# Fitting a nanobody to a Roadblock/LAMTOR2 domain

The surface this binder covers centers on a glycine-rich strand and the loop that follows it. On one side lies a helix near the target's N-terminus, and on the other a helix near its C-terminus. The target is a Roadblock/LAMTOR2 domain-containing protein from an Armatimonadota bacterium, and the binder is a 120-residue nanobody. All structures and binding effects here come from computation, not measurement.

Target sequence: MDSQDVDPREMIRRLRELALTVSPAEVGVPDDAGIWAVVMEIEVSGETATLVGMADGTASLYISSGGGIIGGGDHEVVRAAAQGLVEVAQRADTAAAEPVPDDLPYPAAGSVRFYFRSGALTTTAEVTEEEVADPSHSLHDVFASGHRLLEKLRLAVESQQADDS

Starting nanobody: EVQLVESGGGLVQAGGSLRLSCAASGFTVKNKDAYWYRQAPGKEREWVAAIYSGGSTDYADSVKGRFTISRDNSKNTVYLQMNSLKPEDTAVYYCNVIQDLGGGLRAFYWGQGTQVTVSS

Predicted starting complex, target first:
């Protein structure tokens, strides 16, 4: 396969891979730190949305077809939501999470996949949306907090589009 | 749904012209930075042209004087007019739009590309 056939889908795949594999040292995180980043992935209409929230308040959203949002430590509302997601994950019961497979799997349709970056260790769990929407599920609060971050990102986009009209 | 869709590519003889279109849906191109990039087989993606939120434009040296980027807000579309085409212009052409969200956040949108092939 010719590796030089670059399209936006491949560029998003590379950004996603970096978020899942960047060493803690490269981002100033000790190898034995707790959870410092959470990735939540949802399949929507044949595309994957990959949400990243980090302890330092940065957030990213990648859409597998070639768009997204990146940054941005001075957006107060987004920063607070990203930090909140990580804090919730630090308190969640993640015992069912398992080591990440080498192929960095995407979620199945109707499912949510989480990745938890904890020091140098990365773990993953996949659950159906129906299961995790139940408030009794061990990852429900992570799921709900991830959706709050998504909403803040959506509102940031909508606020700027209204200003431009 | 939010999309950028490129069109207008095809096969053309050297010296010919094509106009590429980049139609946006789900967001507006007005007052945003928009770019054309291209990628030839086996090569890195290269920037071709920009139209900035204020309407000013800029071009890579290799296309300056031959290509013109423009925007039609009423059609929510960015264009690349390509004249005096050369075989080295053969590539997949990609449209990119950047939206500043404040506080260091930026939204970005990419299309899936349109093939331009210039035969000698």
């Amino acid at each position: 396969m010719d590796s030089q056939d670059v399209d936006p889908r491949e560029m998003i795949r590379r950004l996603r891979e970096l978020a899942l594999t960047v060493s803690p040292a490269e981002v100033g995180v000790p190898d034995d730190a707790g959870i410092w980043a959470v990735v939540m992935e949802i399949e929507v209409s044949g595309e994957t949305a990959t949400l990243v929230g980090m302890a330092d308040g940065t957030a990213s959203l990648y859409i597998s077809s070639g768009g997204g949002i990146i940054g941005g430590g001075d957006h107060e509302v987004v920063r607070a939501a990203a930090q909140g997601l990580v804090e919730v994950a630090q308190r969640a019961d993640t015992a069912a999470a398992e080591p990440v497979p080498d192929d960095l799997p995407y979620p199945a349709a109707g499912s949510v996949r989480f990745y938890f970056r904890s020091g140098a260790l990365t773990t993953t769990a996949e659950v159906t949306e129906e299961e995790v929407a139940d408030p009794s599920h061990s990852l429900h609060d992570v799921f709900a907090s991830g959706h709050r971050l998504l909403e803040k990102l959506r509102l940031a986009v909508e606020s700027q589009q209204a200003d431009d009209s | 749904e939010v999309q950028l869709v490129e069109s207008g590519g095809g096969l053309v003889q050297a010296g010919g012209s094509l106009r590429l279109s980049c139609a946006a849906s789900g967001f507006t191109v007005k007052n945003k930075d928009a770019y054309w990039y291209r990628q030839a087989p086996g090569k890195e993606r290269e920037w071709v042209a920009a139209i900035y939120s204020g309407g000013s434009t800029d071009y890579a040296d290799s296309v300056k004087g031959r290509f013109t980027i423009s925007r039609d807000n009423s059609k929510n579309t960015v264009y690349l007019q390509m004249n005096s085409l050369k075989p080295e212009d053969t590539a997949v052409y990609y449209c990119n739009v950047i939206q500043d969200l404040g506080g260091g956040l930026r939204a970005f949108y990419w299309g899936q590309g349109t093939q331009v092939t210039v035969s000698s």

Numbering is sequential along each chain, with no antibody scheme. The nanobody's CDR3 loop lies along the target's strand, supported by CDR1 and framework residues. Each trial swaps a few nanobody residues and is compared with the reference, the best design so far.

## Trial 1: Ser101, Asn103 and Ile106

CDR3 gets serine in place of Leu101, asparagine in place of Gly103 and isoleucine in place of Arg106. Leu101 rests against the target's Ala156, Val157 and Gln160. Gly103 makes backbone hydrogen bonds to target Asp74 and His75, as Arg106 does to Ile70.

Predicted binding is reduced, and no reliable bound structure emerges. Serine may be too small and polar to cover the helix.

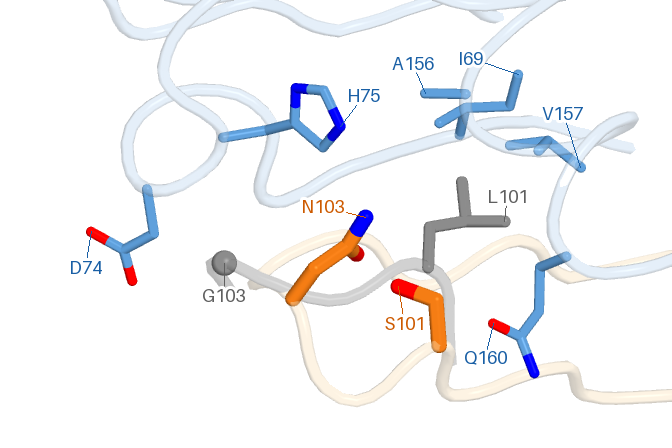
Asn103 and Ser101 near target Asp74, His75 and Val157, with old side chains gray, new ones orange and target residues blue. Each close-up shows one of several predicted models, with close polar atoms joined by dashes; a bond that most other predictions lack is treated as absent in the text.

## Trial 2: Leu26, Ile27 and His108

This trial puts leucine in place of Gly26, isoleucine in place of Phe27 and histidine in place of Phe108. The first two, in CDR1, only graze target Gln161. Phe108, in CDR3, covers target Ile12 and Gly67 through Ile70, pairing backbones with Gly68.

Predicted binding is greatly reduced, with the nanobody's placement uncertain. A polar histidine plausibly suits this greasy patch poorly.

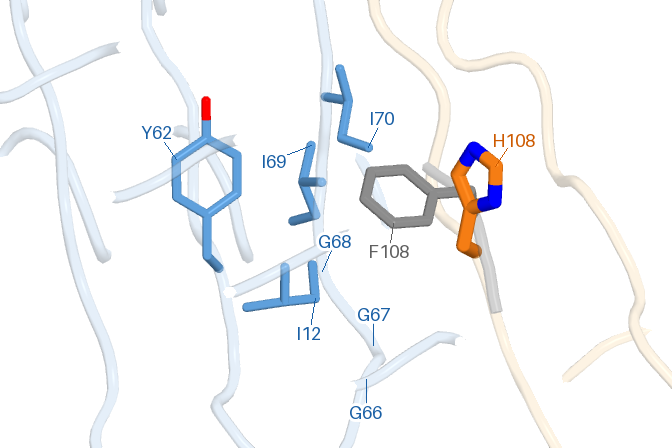
Histidine in place of Phe108, beside target Ile12 and Gly66 through Ile70.

## Trial 3: Thr104, Gln105 and Ala106

CDR3 takes threonine in place of Gly104, glutamine in place of Leu105 and alanine in place of Arg106. Gly104 brushes target Ile70 through Gly72, Leu105 sits against target Gly71, His75 and Val78, and Arg106 pairs with target Ile70.

The result is sharply reduced predicted binding and no dependable pose. Losing leucine's nonpolar contact is one possible cause.

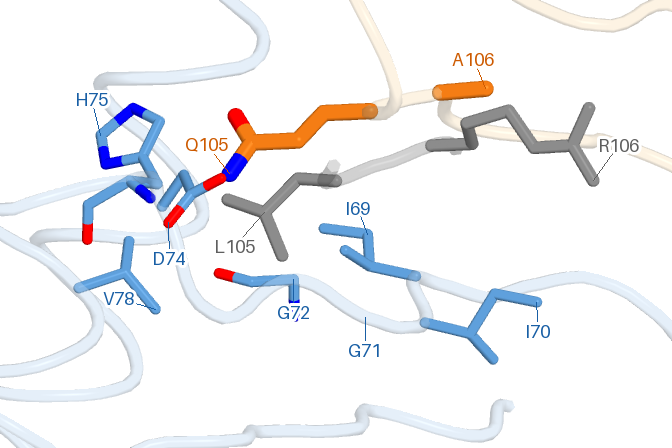
Gln105 and Ala106, laid onto the reference's pose, near target Ile70, His75 and Val78.

## Trial 4: His31 and Leu103

Here we have histidine in place of Asn31, a CDR1 residue that skims target Asp164, and leucine in place of Gly103, the backbone partner of target Asp74 and His75.

Together they reduce predicted binding. His31 finds no lasting contact, while Leu103 keeps the backbone bonds and adds packing against both partners. The binder's Phe108 loses contact with target Ile69, so added bulk may shift CDR3.

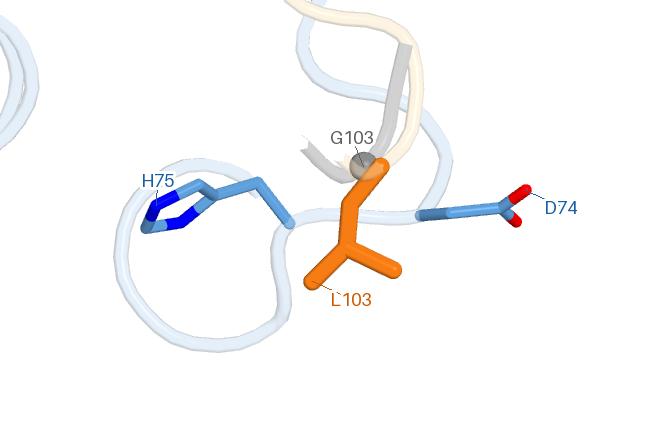
Leucine in place of Gly103, beside target Asp74 and His75.

## Trial 5: Glu101, Asp104 and Phe105

The swaps are glutamate in place of Leu101, aspartate in place of Gly104 and phenylalanine in place of Leu105. The leucines cover the target around Val157 and His75, respectively, while the glycine makes only glancing contact.

Predicted binding falls steeply, and the complex cannot be modelled with confidence. Charge at 101 or a rigid ring at 105 could spoil the leucine sites.

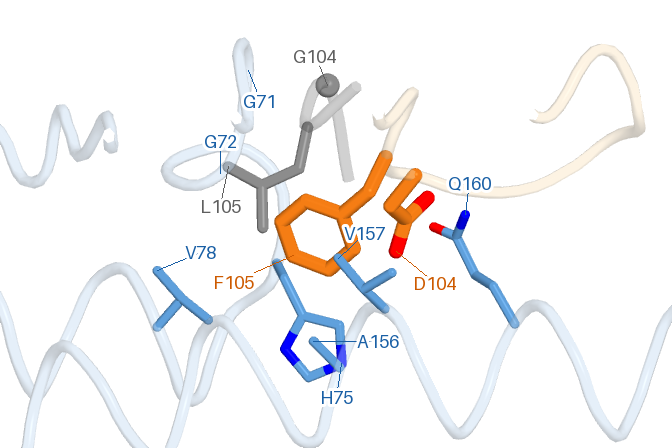
Phe105 and Asp104, with target Gly71, Gly72, His75 and Val78.

## Trial 6: Leu27, Ser101 and Arg103

Next come leucine in place of Phe27, serine in place of Leu101 and arginine in place of Gly103. The old residues respectively graze target Gln161, lean on its C-terminal helix and bond to its Asp74 and His75.

Predicted binding is much reduced. No trustworthy pose shows why, though this variant, like trial 1, shrinks position 101 and enlarges 103.

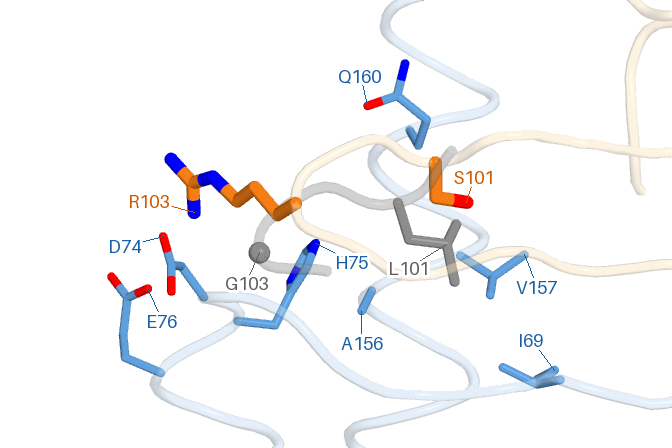
Ser101 and Arg103 near target Asp74, His75, Glu76 and Val157.

## Trial 7: Arg32 and Leu108

This variant has arginine in place of Lys32, CDR1's salt-bridge partner for target Asp164, and leucine in place of Phe108, which covers the target's strand.

Predicted binding is reduced, and the docking is uncertain. Arginine preserves the charge, so suspicion falls on leucine, which lacks a flat ring to lay over glycines.

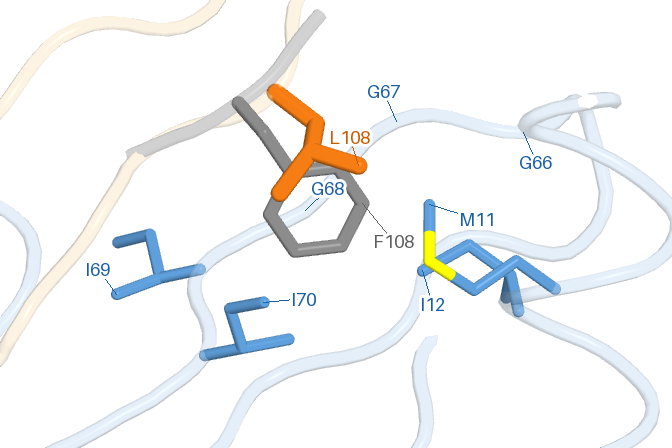
Leucine in place of Phe108, near target Met11, Ile12 and Gly68.

## Trial 8: Tyr101 and Lys109

CDR3 receives tyrosine in place of Leu101 and lysine in place of Tyr109. Leu101 presses against the target's C-terminal helix, while Tyr109 lightly touches its Gly66, Gly67, Val157 and Gln161.

A large reduction in predicted binding follows, without a settled pose. Tyrosine may be too bulky, or lysine's charge unwelcome near target Val157.

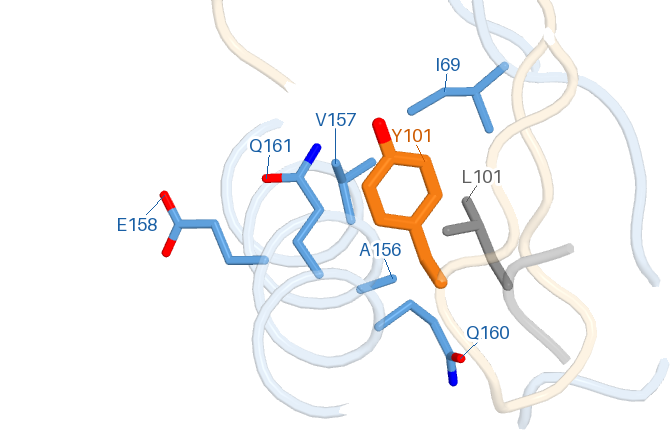
Tyr101, laid onto the reference's pose, near target Ala156, Val157 and Gln160.

## Trial 9: Ile105 and Trp108

This trial tests isoleucine in place of Leu105 and tryptophan in place of Phe108. Leu105 contacts target Gly71, His75 and Val78, and Phe108 contacts target Ile12 and the strand.

Predicted binding is strongly reduced, so the starting design remains the reference. Both swaps stay hydrophobic, suggesting a problem of shape, but no reliable structure shows where.

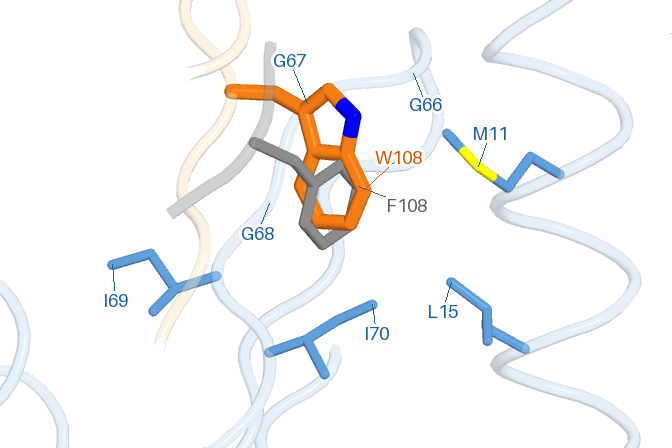
Tryptophan in place of Phe108, near target Met11, Leu15 and Gly68.

## Trial 10: His32, Ile106 and Trp108

Now we have histidine in place of Lys32, isoleucine in place of Arg106 and tryptophan in place of Phe108. Lys32 forms the salt bridge to target Asp164, while the other two pair with the target's strand, the phenylalanine also reaching its Ile12.

Predicted binding is improved, and all three swaps enter the reference. Trp108 keeps the strand contacts, trades target Ile12 for Met11, Leu15 and Tyr62, and hydrogen-bonds to the backbone of target Gly66. Ile106 keeps its backbone bond, His32 loses the salt bridge, and framework Arg45 gains a backbone bond to target Val6.

Tryptophan's larger ring and NH group probably help, although the swap is not isolated. If so, Ile105 is the likelier problem in trial 9.

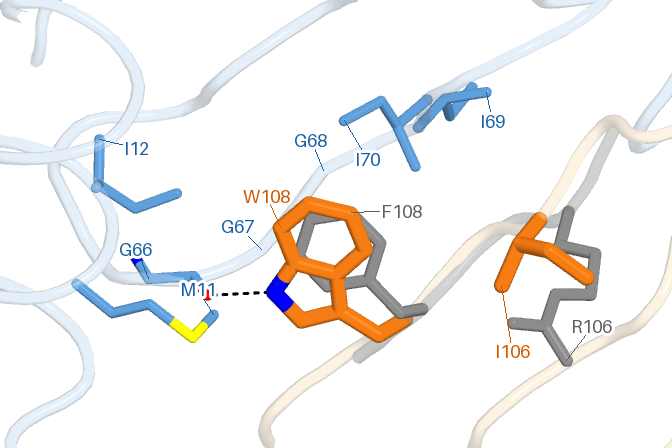
Trp108 and Ile106, with target Met11, Ile12 and Gly66 through Ile70.

## Trial 11: Ser99, Arg106 and Phe108

CDR3 gets serine in place of Gln99, arginine in place of Ile106 and phenylalanine in place of Trp108. Gln99 brushes target Val157 and Gln160, Ile106 pairs with target Ile70, and Trp108 spans the strand and N-terminal helix.

Predicted binding drops far below the reference. Ser99 has no stable contact. Arg106 and Phe108 keep their backbone pairing, but the smaller ring misses target Leu15, Tyr62 and Gly66, a likely cost.

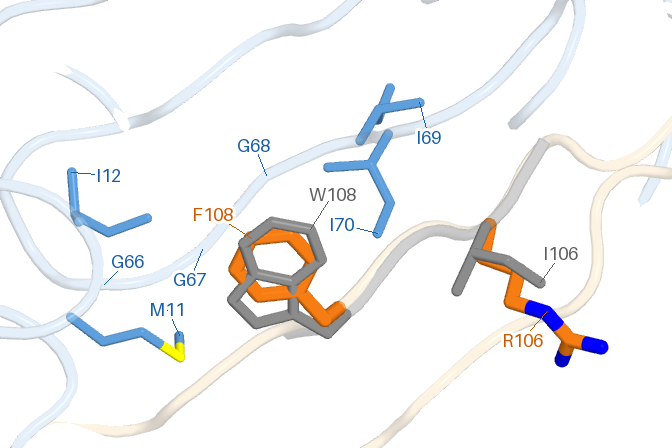
Phe108 and Arg106 near target Met11, Ile12 and Ile70.

## Trial 12: Arg106 and Phe108

With Gln99 retained, this trial puts arginine in place of Ile106 and phenylalanine in place of Trp108, both backbone partners of the target's strand.

Again predicted binding is greatly reduced. The pairing survives, but Phe108 lacks tryptophan's reach and extra hydrogen bond. Ile106 and Trp108 therefore matter as a pair, with the contacts pointing toward tryptophan.

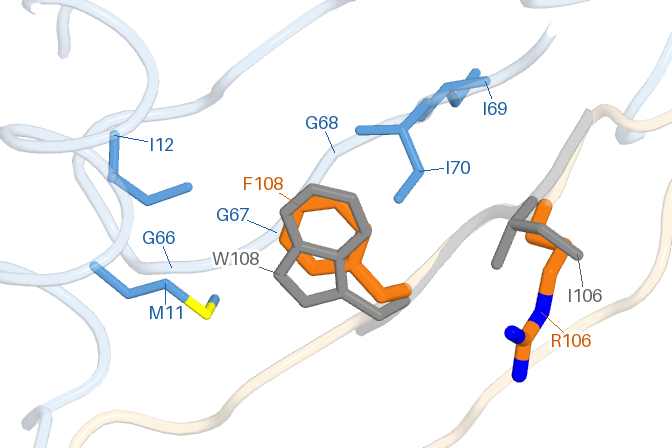
Phe108 and Arg106 along target Gly66 through Ile70.

## Trial 13: Pro102 and Trp109

CDR3 takes proline in place of Gly102 and tryptophan in place of Tyr109. In the reference, these only graze target His75 and Val157, respectively.

This pair improves predicted binding and is carried forward. Trp109 settles against target Ile69 and Val157, while Pro102 just brushes target His75 and Gln160. The binder's Gly103 loses its bond to target Asp74. More nonpolar burial, a stiffer loop or both could outweigh that loss.

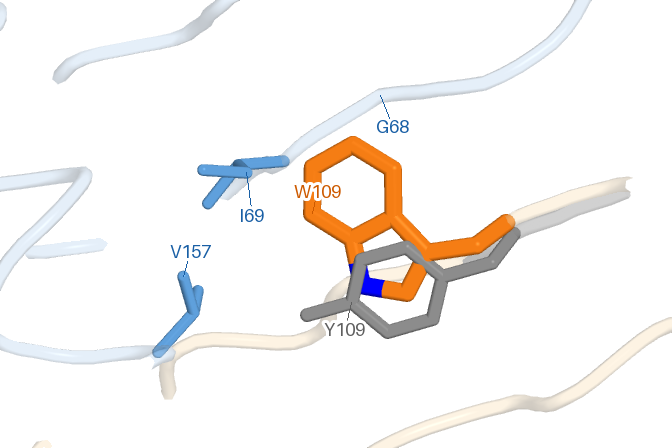
Tryptophan in place of Tyr109, beside target Gly68, Ile69 and Val157.

## Trial 14: Ser103, Phe105 and Leu107

The swaps are serine in place of Gly103, phenylalanine in place of Leu105 and leucine in place of Ala107. Gly103 now skims target Gly72 through His75, Leu105 rests on target Gly71, Gly72 and His75, and Ala107 grazes target Gly68, Ile69 and Val157.

Predicted binding is severely reduced, leaving no convincing pose. All three residues grow, so crowding is plausible.

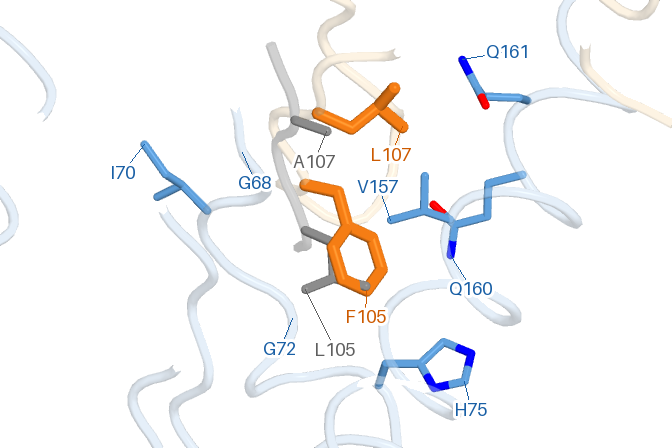
Phe105 and Leu107, with target Gly68, Ile70, His75 and Val157.

## Trial 15: Ile103 and Met107

This variant carries isoleucine in place of Gly103 and methionine in place of Ala107, which lightly touch the target's loop and strand, respectively.

The outcome is a large reduction in predicted binding. The new contacts are uncertain, but one or both positions may have little spare room.

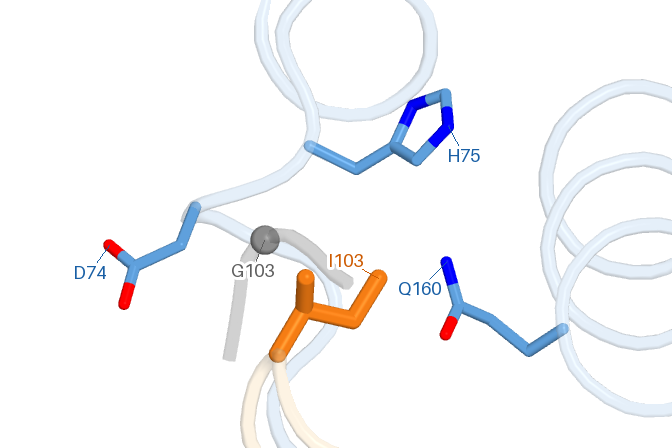
Isoleucine in place of Gly103, near target Asp74, His75 and Gln160.

## Trial 16: Ile57 and Asp104

CDR2 gets isoleucine in place of Thr57, which has no steady target contact. CDR3 gets aspartate in place of Gly104, which brushes target Ile70 through Gly72.

Predicted binding is improved, and both swaps are kept. Ile57 makes no lasting contact either. Asp104 lies against target Asp74 despite their like charges, and the binder's Gly103 regains its backbone bond to that residue. Aspartate might favor a useful loop shape, but the contacts do not fully explain the gain.

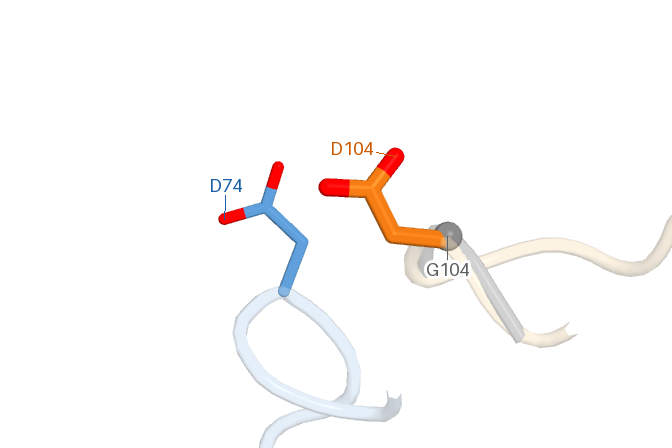
Aspartate in place of Gly104, beside target Asp74.

## The design with His32, Ile57, Pro102, Asp104, Ile106, Trp108 and Trp109

Trial 16 gives the best design overall, with predicted binding greatly improved over the start and a confidently modelled interface.

Final nanobody: EVQLVESGGGLVQAGGSLRLSCAASGFTVKNHDAYWYRQAPGKEREWVAAIYSGGSIDYADSVKGRFTISRDNSKNTVYLQMNSLKPEDTAVYYCNVIQDLPGDLIAWWWGQGTQVTVSS

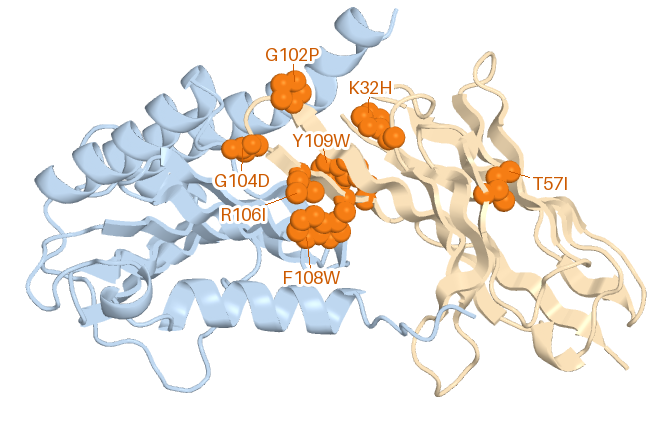
The whole final complex, with the target pale blue, the binder pale orange and side chains that differ from the start as orange spheres.

## What this target wants

The predictions favor a CDR3 that pairs its backbone with target Gly68 and Ile70, then covers the nonpolar surface on either side. Tryptophan at binder position 108, accompanied by isoleucine at 106, reaches target Met11, Leu15 and Tyr62. Tryptophan at 109, accompanied by proline at 102, bridges target Ile69 and Val157. Framework Arg45 and Trp110 extend the interface over target Val6 and Pro8.

They also favor keeping the binder's leucines at 101 and 105, glycine at 103 and alanine at 107. Every variant that changes one of these has reduced predicted binding, though always alongside other swaps. On that evidence, avoid polar or aromatic replacements for the leucines, added bulk at 103 or 107, and smaller side chains at 108. Even isoleucine at 105 deserves caution, since shape appears to matter here along with hydrophobicity.